User: The target is a CBS domain-containing protein: MFVDTILHTKGSLVHTMPETATLAAAINALNTHNIGALVITDPAGAIVGILSERDIVRRLGQGAASILDLPIADAMTRDVQTCARDTEIGEVMERMTQFRVRHMPITENGRLLGIVSIGDVVKFKIEQAEREAEDLRGYIAGDNARTDRAH

The starting minibinder is: NEEDEEEENIFQFLIRILKLLVATSEIESGEELEKIKERLYELIEQADSLPEEDKERLRKKIQSL

Folding the sequences together gives this model.
């Protein structure tokens, strides 16, 4: 199962903000859109960071009295892990674990297509497991009908 | 008013995310947790636009962490 499946199911909507916007504005955007992370872009649209809910809360613990007025640049993660349409969901999960990230922008030829969250990955893995269990039950039911006829 | 509502929403958001980080063991130490709680208390105290009743409600949510 590929990331492209998530794009077709979830959609390609991704929320971005400039790194010069305040953390207060970022909180309002995260809350308004009910999302866990923002992709941070420069004026040319290139990805320069990602800002998660936990980045904001952890930055709060590190001190300055006026934290909500700080720019996004002061709290964002700059080493952004990205994935492609043809990245397997299993690989996304492994990289999220390896790099300790919960969100990965989806890119193609430098263009931002969307974002995958760990919640998306878990949801699709659960749905896959349920589908496989249903297929197995159908196989067992068919096999039982065949053996009944042997009597 | 609108400014009061927006400021309270920011504190509700920060508290909700802190609760989530505690529940998932993503806060590295009790010292880190107490620093974050202290900063939240300071920001609430400085929020002159919030009625004291709202401030107390927010403080109680933090205290339960």
């Amino acid at each position: 199962m590929f990331v492209d499946t998530i794009l077709h199911t979830k959609g390609s909507l991704v929320h971005t903000m400039p790194e010069t916007a305040t953390l207060a504005a970022a909180i309002n955007a995260l809350n308004t859109h009910n999302i866990g992370a923002l992709v941070i872009t420069d004026p040319a649209g290139a990805i320069v960071g990602i800002l998660s809910e936990r980045d904001i809360v952890r930055r709060l613990g590190q001190g300055a009295a006026s934290i909500l007025d700080l720019p996004i640049a002061d709290a964002m993660t700059r080493d952004v892990q990205t994935c492609a349409r043809d990245t397997e969901i299993g690989e996304v999960m492994e990289r999220m674990t390896q790099f300790r990230v919960r969100h990965m922008p989806i890119t193609e030829n430098g263009r931002l297509l969307g974002i995958v969250s760990i919640g998306d990955v878990v949801k699709f893995k659960i749905e896959q497991a349920e589908r496989e269990a249903e297929d197995l039950r159908g196989y067992i039911a068919g096999d039982n009908a065949r053996t009944d006829r042997a009597h | 008013n609108e400014e009061d509502e927006e400021e309270e929403n920011i504190f509700q958001f920060l508290i909700r995310i802190l609760k989530l980080l505690v529940a998932t063991s993503e806060i590295e130490s009790g010292e880190e947790l107490e620093k974050i709680k202290e900063r939240l208390y300071e920001l609430i105290e400085q929020a002159d636009s919030l009625p004291e009743e709202d401030k107390e409600r927010l403080r109680k949510k933090i205290q339960s962490l």

Where do they meet?

Expert: The binder's first helix lays I10, F13, L14, I17, L18 and L21 across a largely hydrophobic patch around target I27 and V57. Its second helix covers target L60 through I67, and its loop residue E26 forms salt bridges with target R54 and R102. All structures and outcomes here are computed, not measured.

User: Is F13Y+L18M+I27V in the binder a good or bad idea?

Expert: Bad; predicted binding drops. Binder F13 rests on target I27, L30, N31 and E53, where an added hydroxyl may be hard to bury. Binder L18 meets target V57, while the binder's own I27 has no stable contact. The variant cannot be placed reliably, so the cause is uncertain.

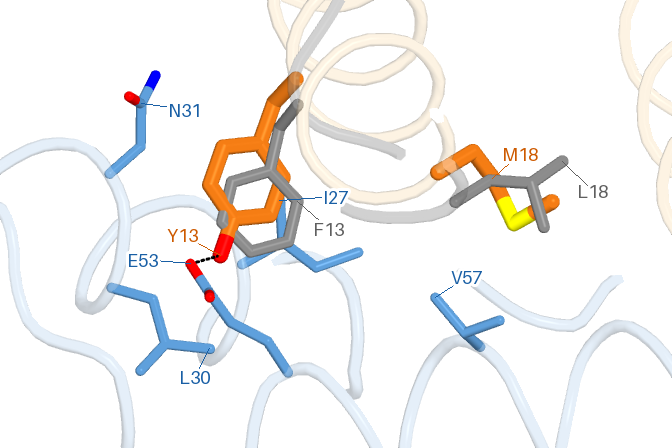
F13Y and L18M near target I27, L30, N31, E53 and V57, with old side chains gray, new ones orange and target residues blue. Dashes in these pictures mark polar contacts in a single prediction; some don't hold up in repeat predictions, and the text doesn't count them.

User: Does L33A+R39F+L43S strengthen or weaken the complex?

Expert: It is predicted to weaken it. Binder R39 hydrogen-bonds to the backbone of target A64, and binder L43 touches target I67; their replacements' contacts are unresolved. Binder L33 makes no lasting contact but might support the fold.

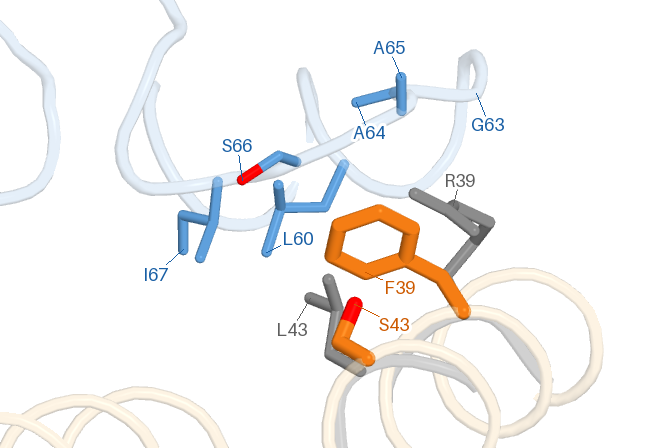
R39F and L43S beside target L60, A64 and I67.

User: Does E6D+R16Q+E26R compromise binding?

Expert: Yes, severely in the prediction. No dependable pose emerges, but E26R puts a positive charge where the binder pairs with target R54 and R102, suggesting repulsion. E6D also shortens a hydrogen-bond partner of target N28.

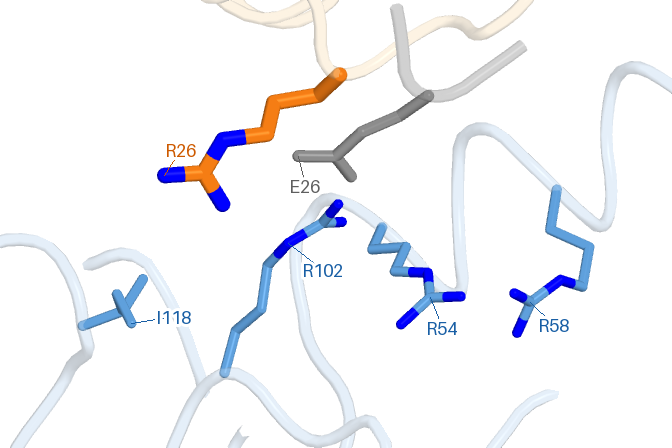
E26R beside target R54, R58 and R102.

User: Might L14Y+L21V+L40H be expected to bind more poorly?

Expert: Yes, much poorer binding is expected. These leucines cover target I27, V57 and L60. Rings bearing polar groups may suit that greasy surface badly, though the new geometry is unclear.

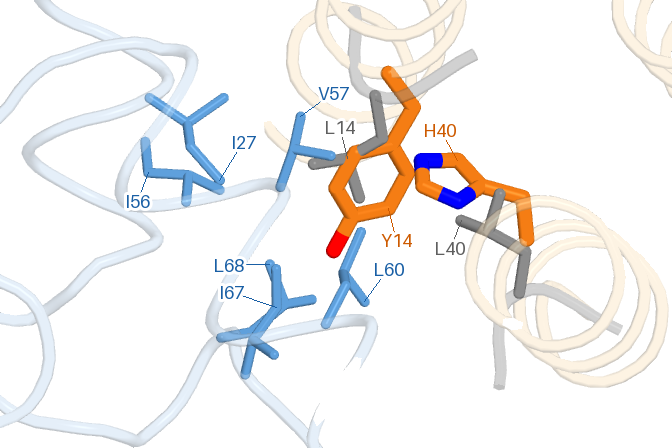
L14Y and L40H near target I27, V57 and L60.

User: What happens when the binder carries L21Y+K35R+L43F+Q46H?

Expert: Modelled binding deteriorates. Aromatics replace the leucines against target R54, V57 and I67. Crowding is possible, but there is no trustworthy pose to show it.

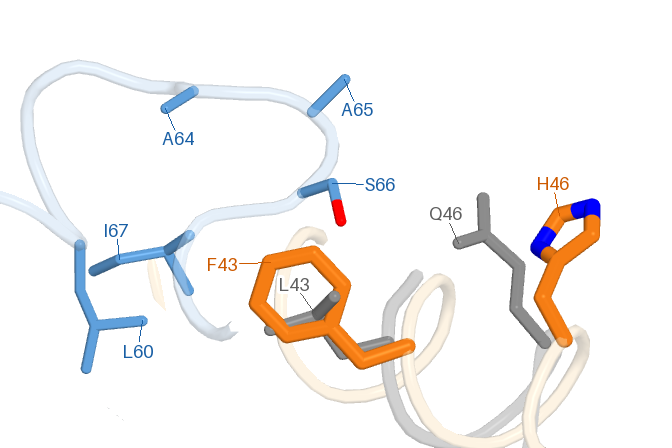
L43F and Q46H beside target A65 and I67.

User: Is R39F+L43N+Q46N better, worse or the same?

Expert: Better, by prediction, so it replaces the start as the baseline. Binder F39 gives up arginine's hydrogen bond and lies against target L60 and I67, while neither asparagine holds a steady contact. The ring plausibly suits those hydrophobic neighbours, although R39F also appears in a losing variant, so its companions matter.

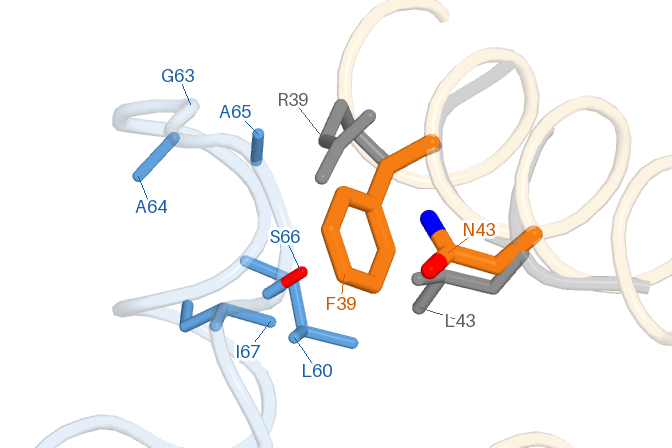
R39F and L43N beside target L60, A64 and I67.

User: E6S+L14V+K35E+F39Y: good idea or bad?

Expert: Bad; computed affinity falls sharply. In the baseline, binder L14 touches target I27 and L60, binder K35 meets target G61, and binder F39 covers target L60 and I67. Valine may leave a gap, but the variant's placement is uncertain.

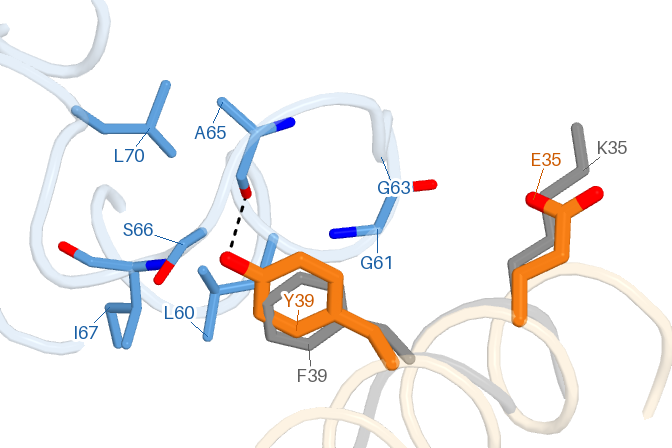
F39Y and K35E near target L60, G61 and I67.

User: Does E6M+L21V strengthen or weaken the complex?

Expert: It greatly weakens the modelled complex. Binder E6 only grazes target N28, while binder L21 sits on target R54 and V57. No clear pose results. Both L21V variants fare very poorly, perhaps because beta-branched valine is unfavorable in helices.

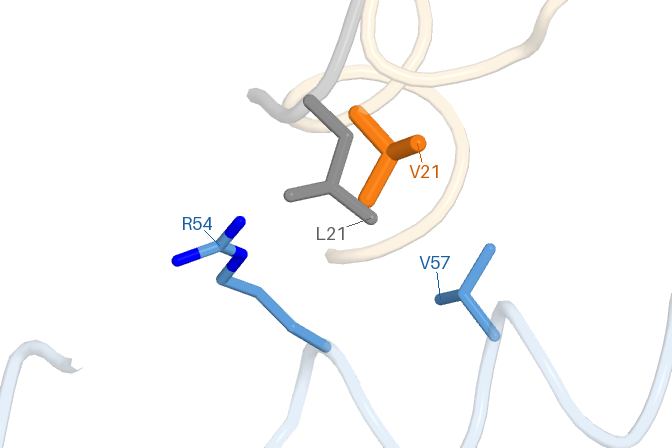
L21V beside target R54 and V57.

User: Does K35H+I36M compromise binding relative to the baseline?

Expert: Yes, a large loss is predicted. Both original residues lie against target G61, and binder I36 also reaches target V57 and L60. Glycine permits a close approach that the new shapes might disturb, though their contacts are unknown.

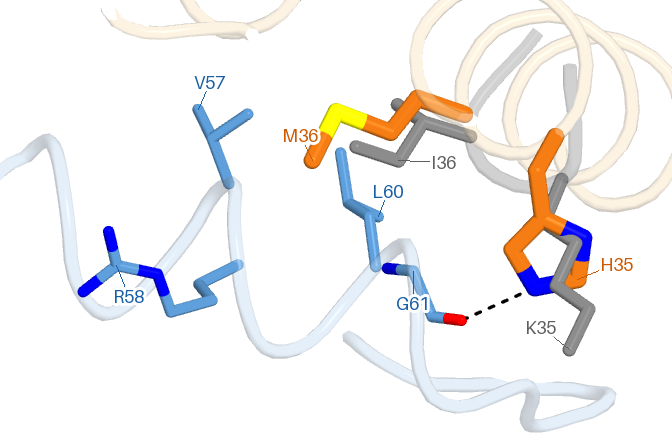
I36M and K35H near target V57, L60 and G61.

User: Might I10Q+E26D+L33A bind more poorly?

Expert: Yes, far poorer binding is expected. Binder I10 nestles among target A24, I27 and L68, and binder E26 pairs with target R102. The shorter aspartate may not reach, but without a credible pose the blame cannot be assigned.

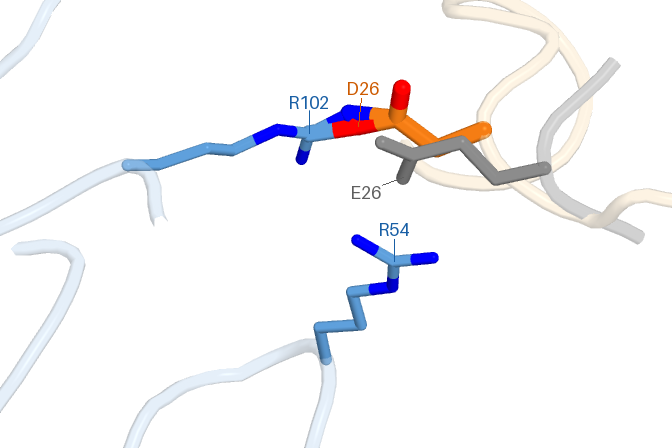
E26D beside target R54 and R102.

User: What happens with N9S+I10K+K35S+F39Y?

Expert: Binding is predicted to deteriorate. Binder S9 gains a hydrogen bond to target N31, and binder S35 and Y39 keep the earlier packing. Binder K10, however, loses target A24 and L68 and only brushes target I27, which may outweigh that gain.

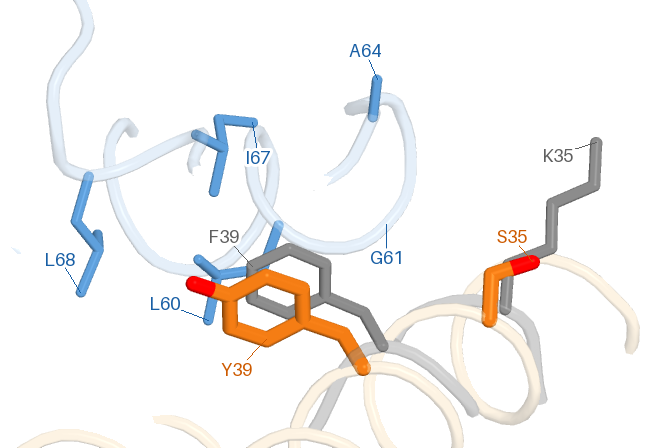
F39Y and K35S near target L60, G61 and I67.

User: Is N9F+F13L+I17V better, worse or the same as the baseline?

Expert: Much worse, as modelled. Binder F13 and I17 together span target I27, L30, N31, E53 and V57. Shrinking both probably thins this central packing, although the new arrangement is unresolved.

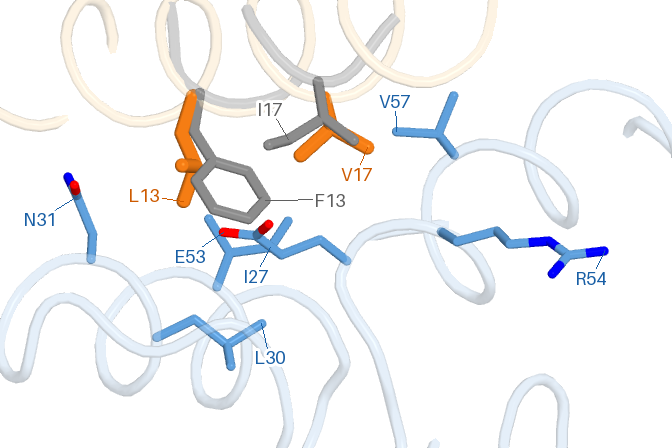
F13L and I17V overlaid on the baseline pose, near target I27, L30, E53 and V57.

User: Is I36T+P51S a good or bad idea?

Expert: Bad; predicted affinity drops. Binder T36 keeps target L60 but loses target V57 and G61, while binder position 51 stays off the interface. Binder R16 gains a hydrogen bond to target N31, but binder E26 and E32 release target R58, and binder L18 leaves target V57. The smaller side chain may loosen this region.

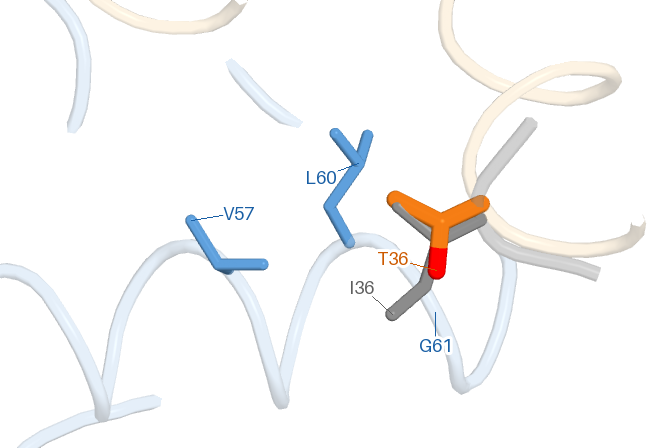
I36T beside target V57, L60 and G61.

User: Does I10Q+I27V strengthen or weaken the complex?

Expert: It greatly strengthens the predicted complex and becomes the baseline. Binder Q10 preserves isoleucine's packing and adds hydrogen bonds to target N28 and the backbone of target A24. Binder F11 picks up target L68, although the links to target R58 disappear. Binder V27 has no stable contact, making glutamine the likelier contributor, but neither mutation is tested alone and each also occurs in a losing variant.

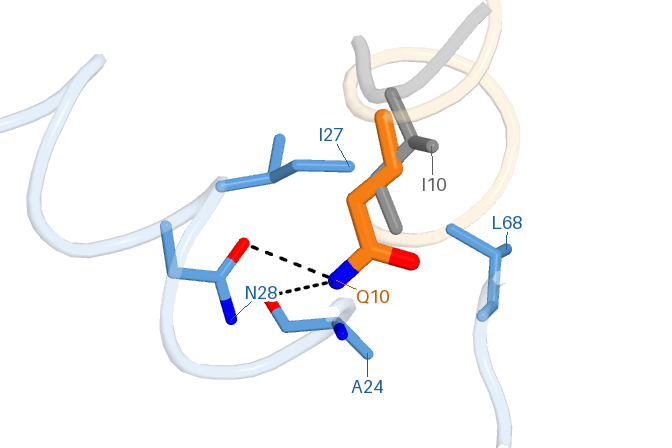
I10Q among target A24, I27, N28 and L68.

User: Does L20E+L21A+S25G+I36T compromise binding?

Expert: No, it is a computed improvement, and all four mutations carry forward. Binder A21 retains target V57 but not R54, binder T36 meets target L60 and G61, and binder G25 has no steady partner. Binder E20 sits near like-charged target E53, yet binder R16 gains a salt bridge to that same residue. This, with binder I17 reaching target I56 and binder F39 reaching target Q62, may offset the repulsion. Given its earlier showing, I36T may simply be tolerated here.

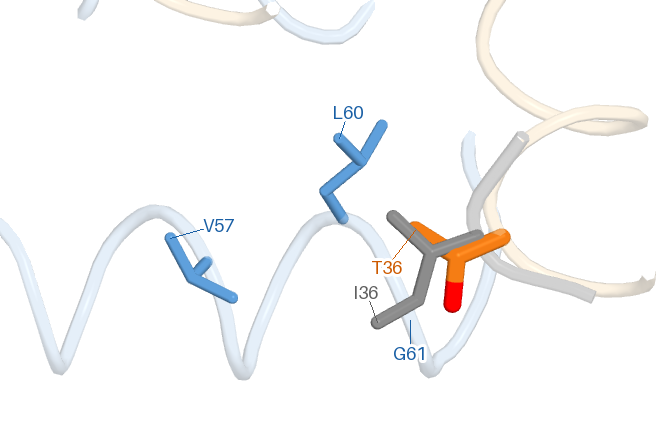
I36T near target V57, L60 and G61.

User: Might L18R+E42L+N46F bind more poorly?

Expert: Yes, it is expected to bind far more poorly. In this baseline, binder N46 hydrogen-bonds to the backbone of target A65, which a phenyl ring cannot do. The other two positions only skim the target, and the new contacts cannot be established.

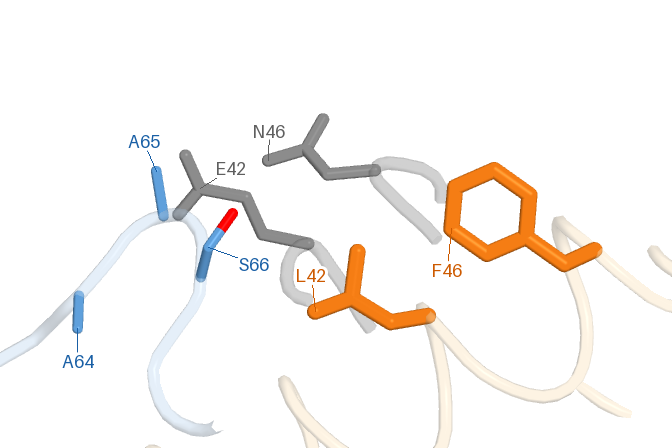
N46F and E42L overlaid on the baseline pose, beside target A64, A65 and S66.

User: What happens with F11M+L14M+R16Y+F39W?

Expert: Predicted binding deteriorates steeply. R16Y removes the charge that pairs with target E53, the methionines replace packing on target L68 and I27, and tryptophan may be too bulky along target L60 to G63. With no reliable pose, these remain possible causes.

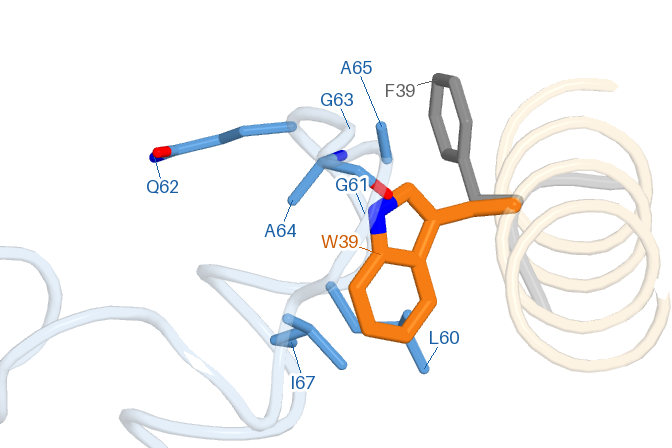
F39W overlaid on the baseline pose, beside target L60, G61, Q62 and G63.

User: Is E6Q+L14F+R16H+L40K better, worse or the same?

Expert: Far worse, by prediction. The arginine paired with target E53 is again replaced, L40K brings charge to hydrophobic target L60, and L14F may crowd target I27. The placement is too uncertain to separate these effects.

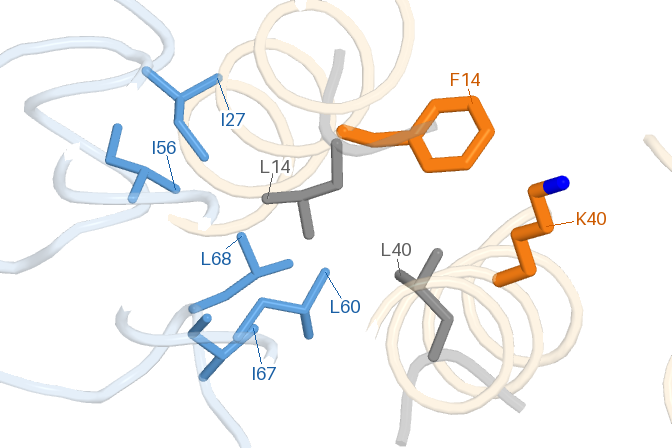
L14F and L40K overlaid on the baseline pose, near target I27 and L60.

User: F13A+L40F: good idea or bad?

Expert: Bad; modelled binding drops. Binder A13 merely grazes target I27 and N31, losing the ring's contacts with target L30 and E53, and binder I17 slips off target I56. Binder F40 still meets target L60, so F13A is the likelier cause.

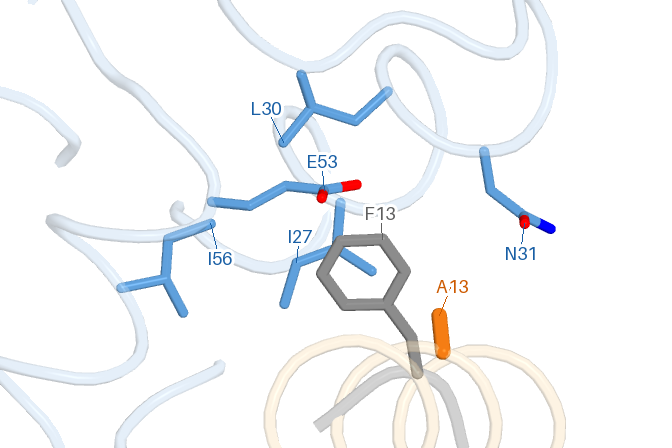
F13A near target I27, L30, N31 and E53.

User: Which design is best overall?

Expert: The one carrying I10Q+L20E+L21A+S25G+I27V+I36T+R39F+L43N+Q46N, which has a confidently modelled interface and is predicted to bind far better than the start: NEEDEEEENQFQFLIRILKEAVATGEVESGEELEKTKEFLYENIENADSLPEEDKERLRKKIQSL

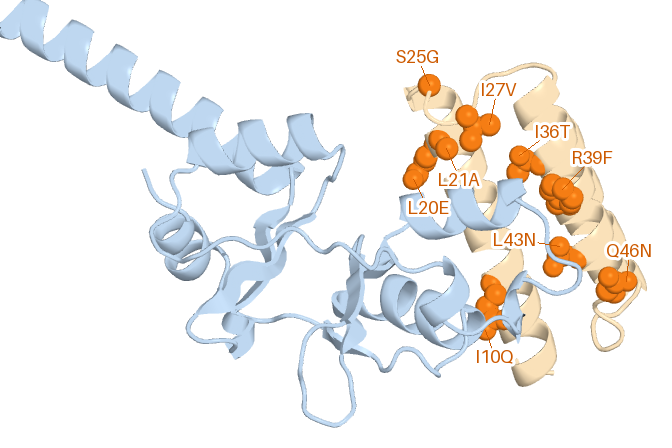
The final complex, with the target pale blue, the binder pale orange and side chains that differ from the start as orange spheres.

User: What does this target want from a binder?

Expert: The predictions favor a hydrophobic centre with polar edges, though mutations come in groups and individual roles are inferred. The centre uses the binder's aromatic F13 and aliphatic L14 and I17 over target I27, L30, I56 and V57. Binder F39 and L40 cover target L60, and binder F11 covers target L68. Small side chains can serve at binder positions 21 and 36 in the right company.

At the edges, binder Q10 combines packing with a hydrogen bond to target N28, which binder E6 also engages. In the final model, the amides of binder N43 and N46 bond to the backbone of target A64 through I67. Positive binder R16 complements target E53, and negative binder E26 complements target R54 and R102.

The predictions disfavor variants that shrink binder F13, replace binder L14 or R16, enlarge binder F39, or shorten or reverse the charge of binder E26. They also argue against valine at binder position 21 and lysine at binder positions 10 and 40.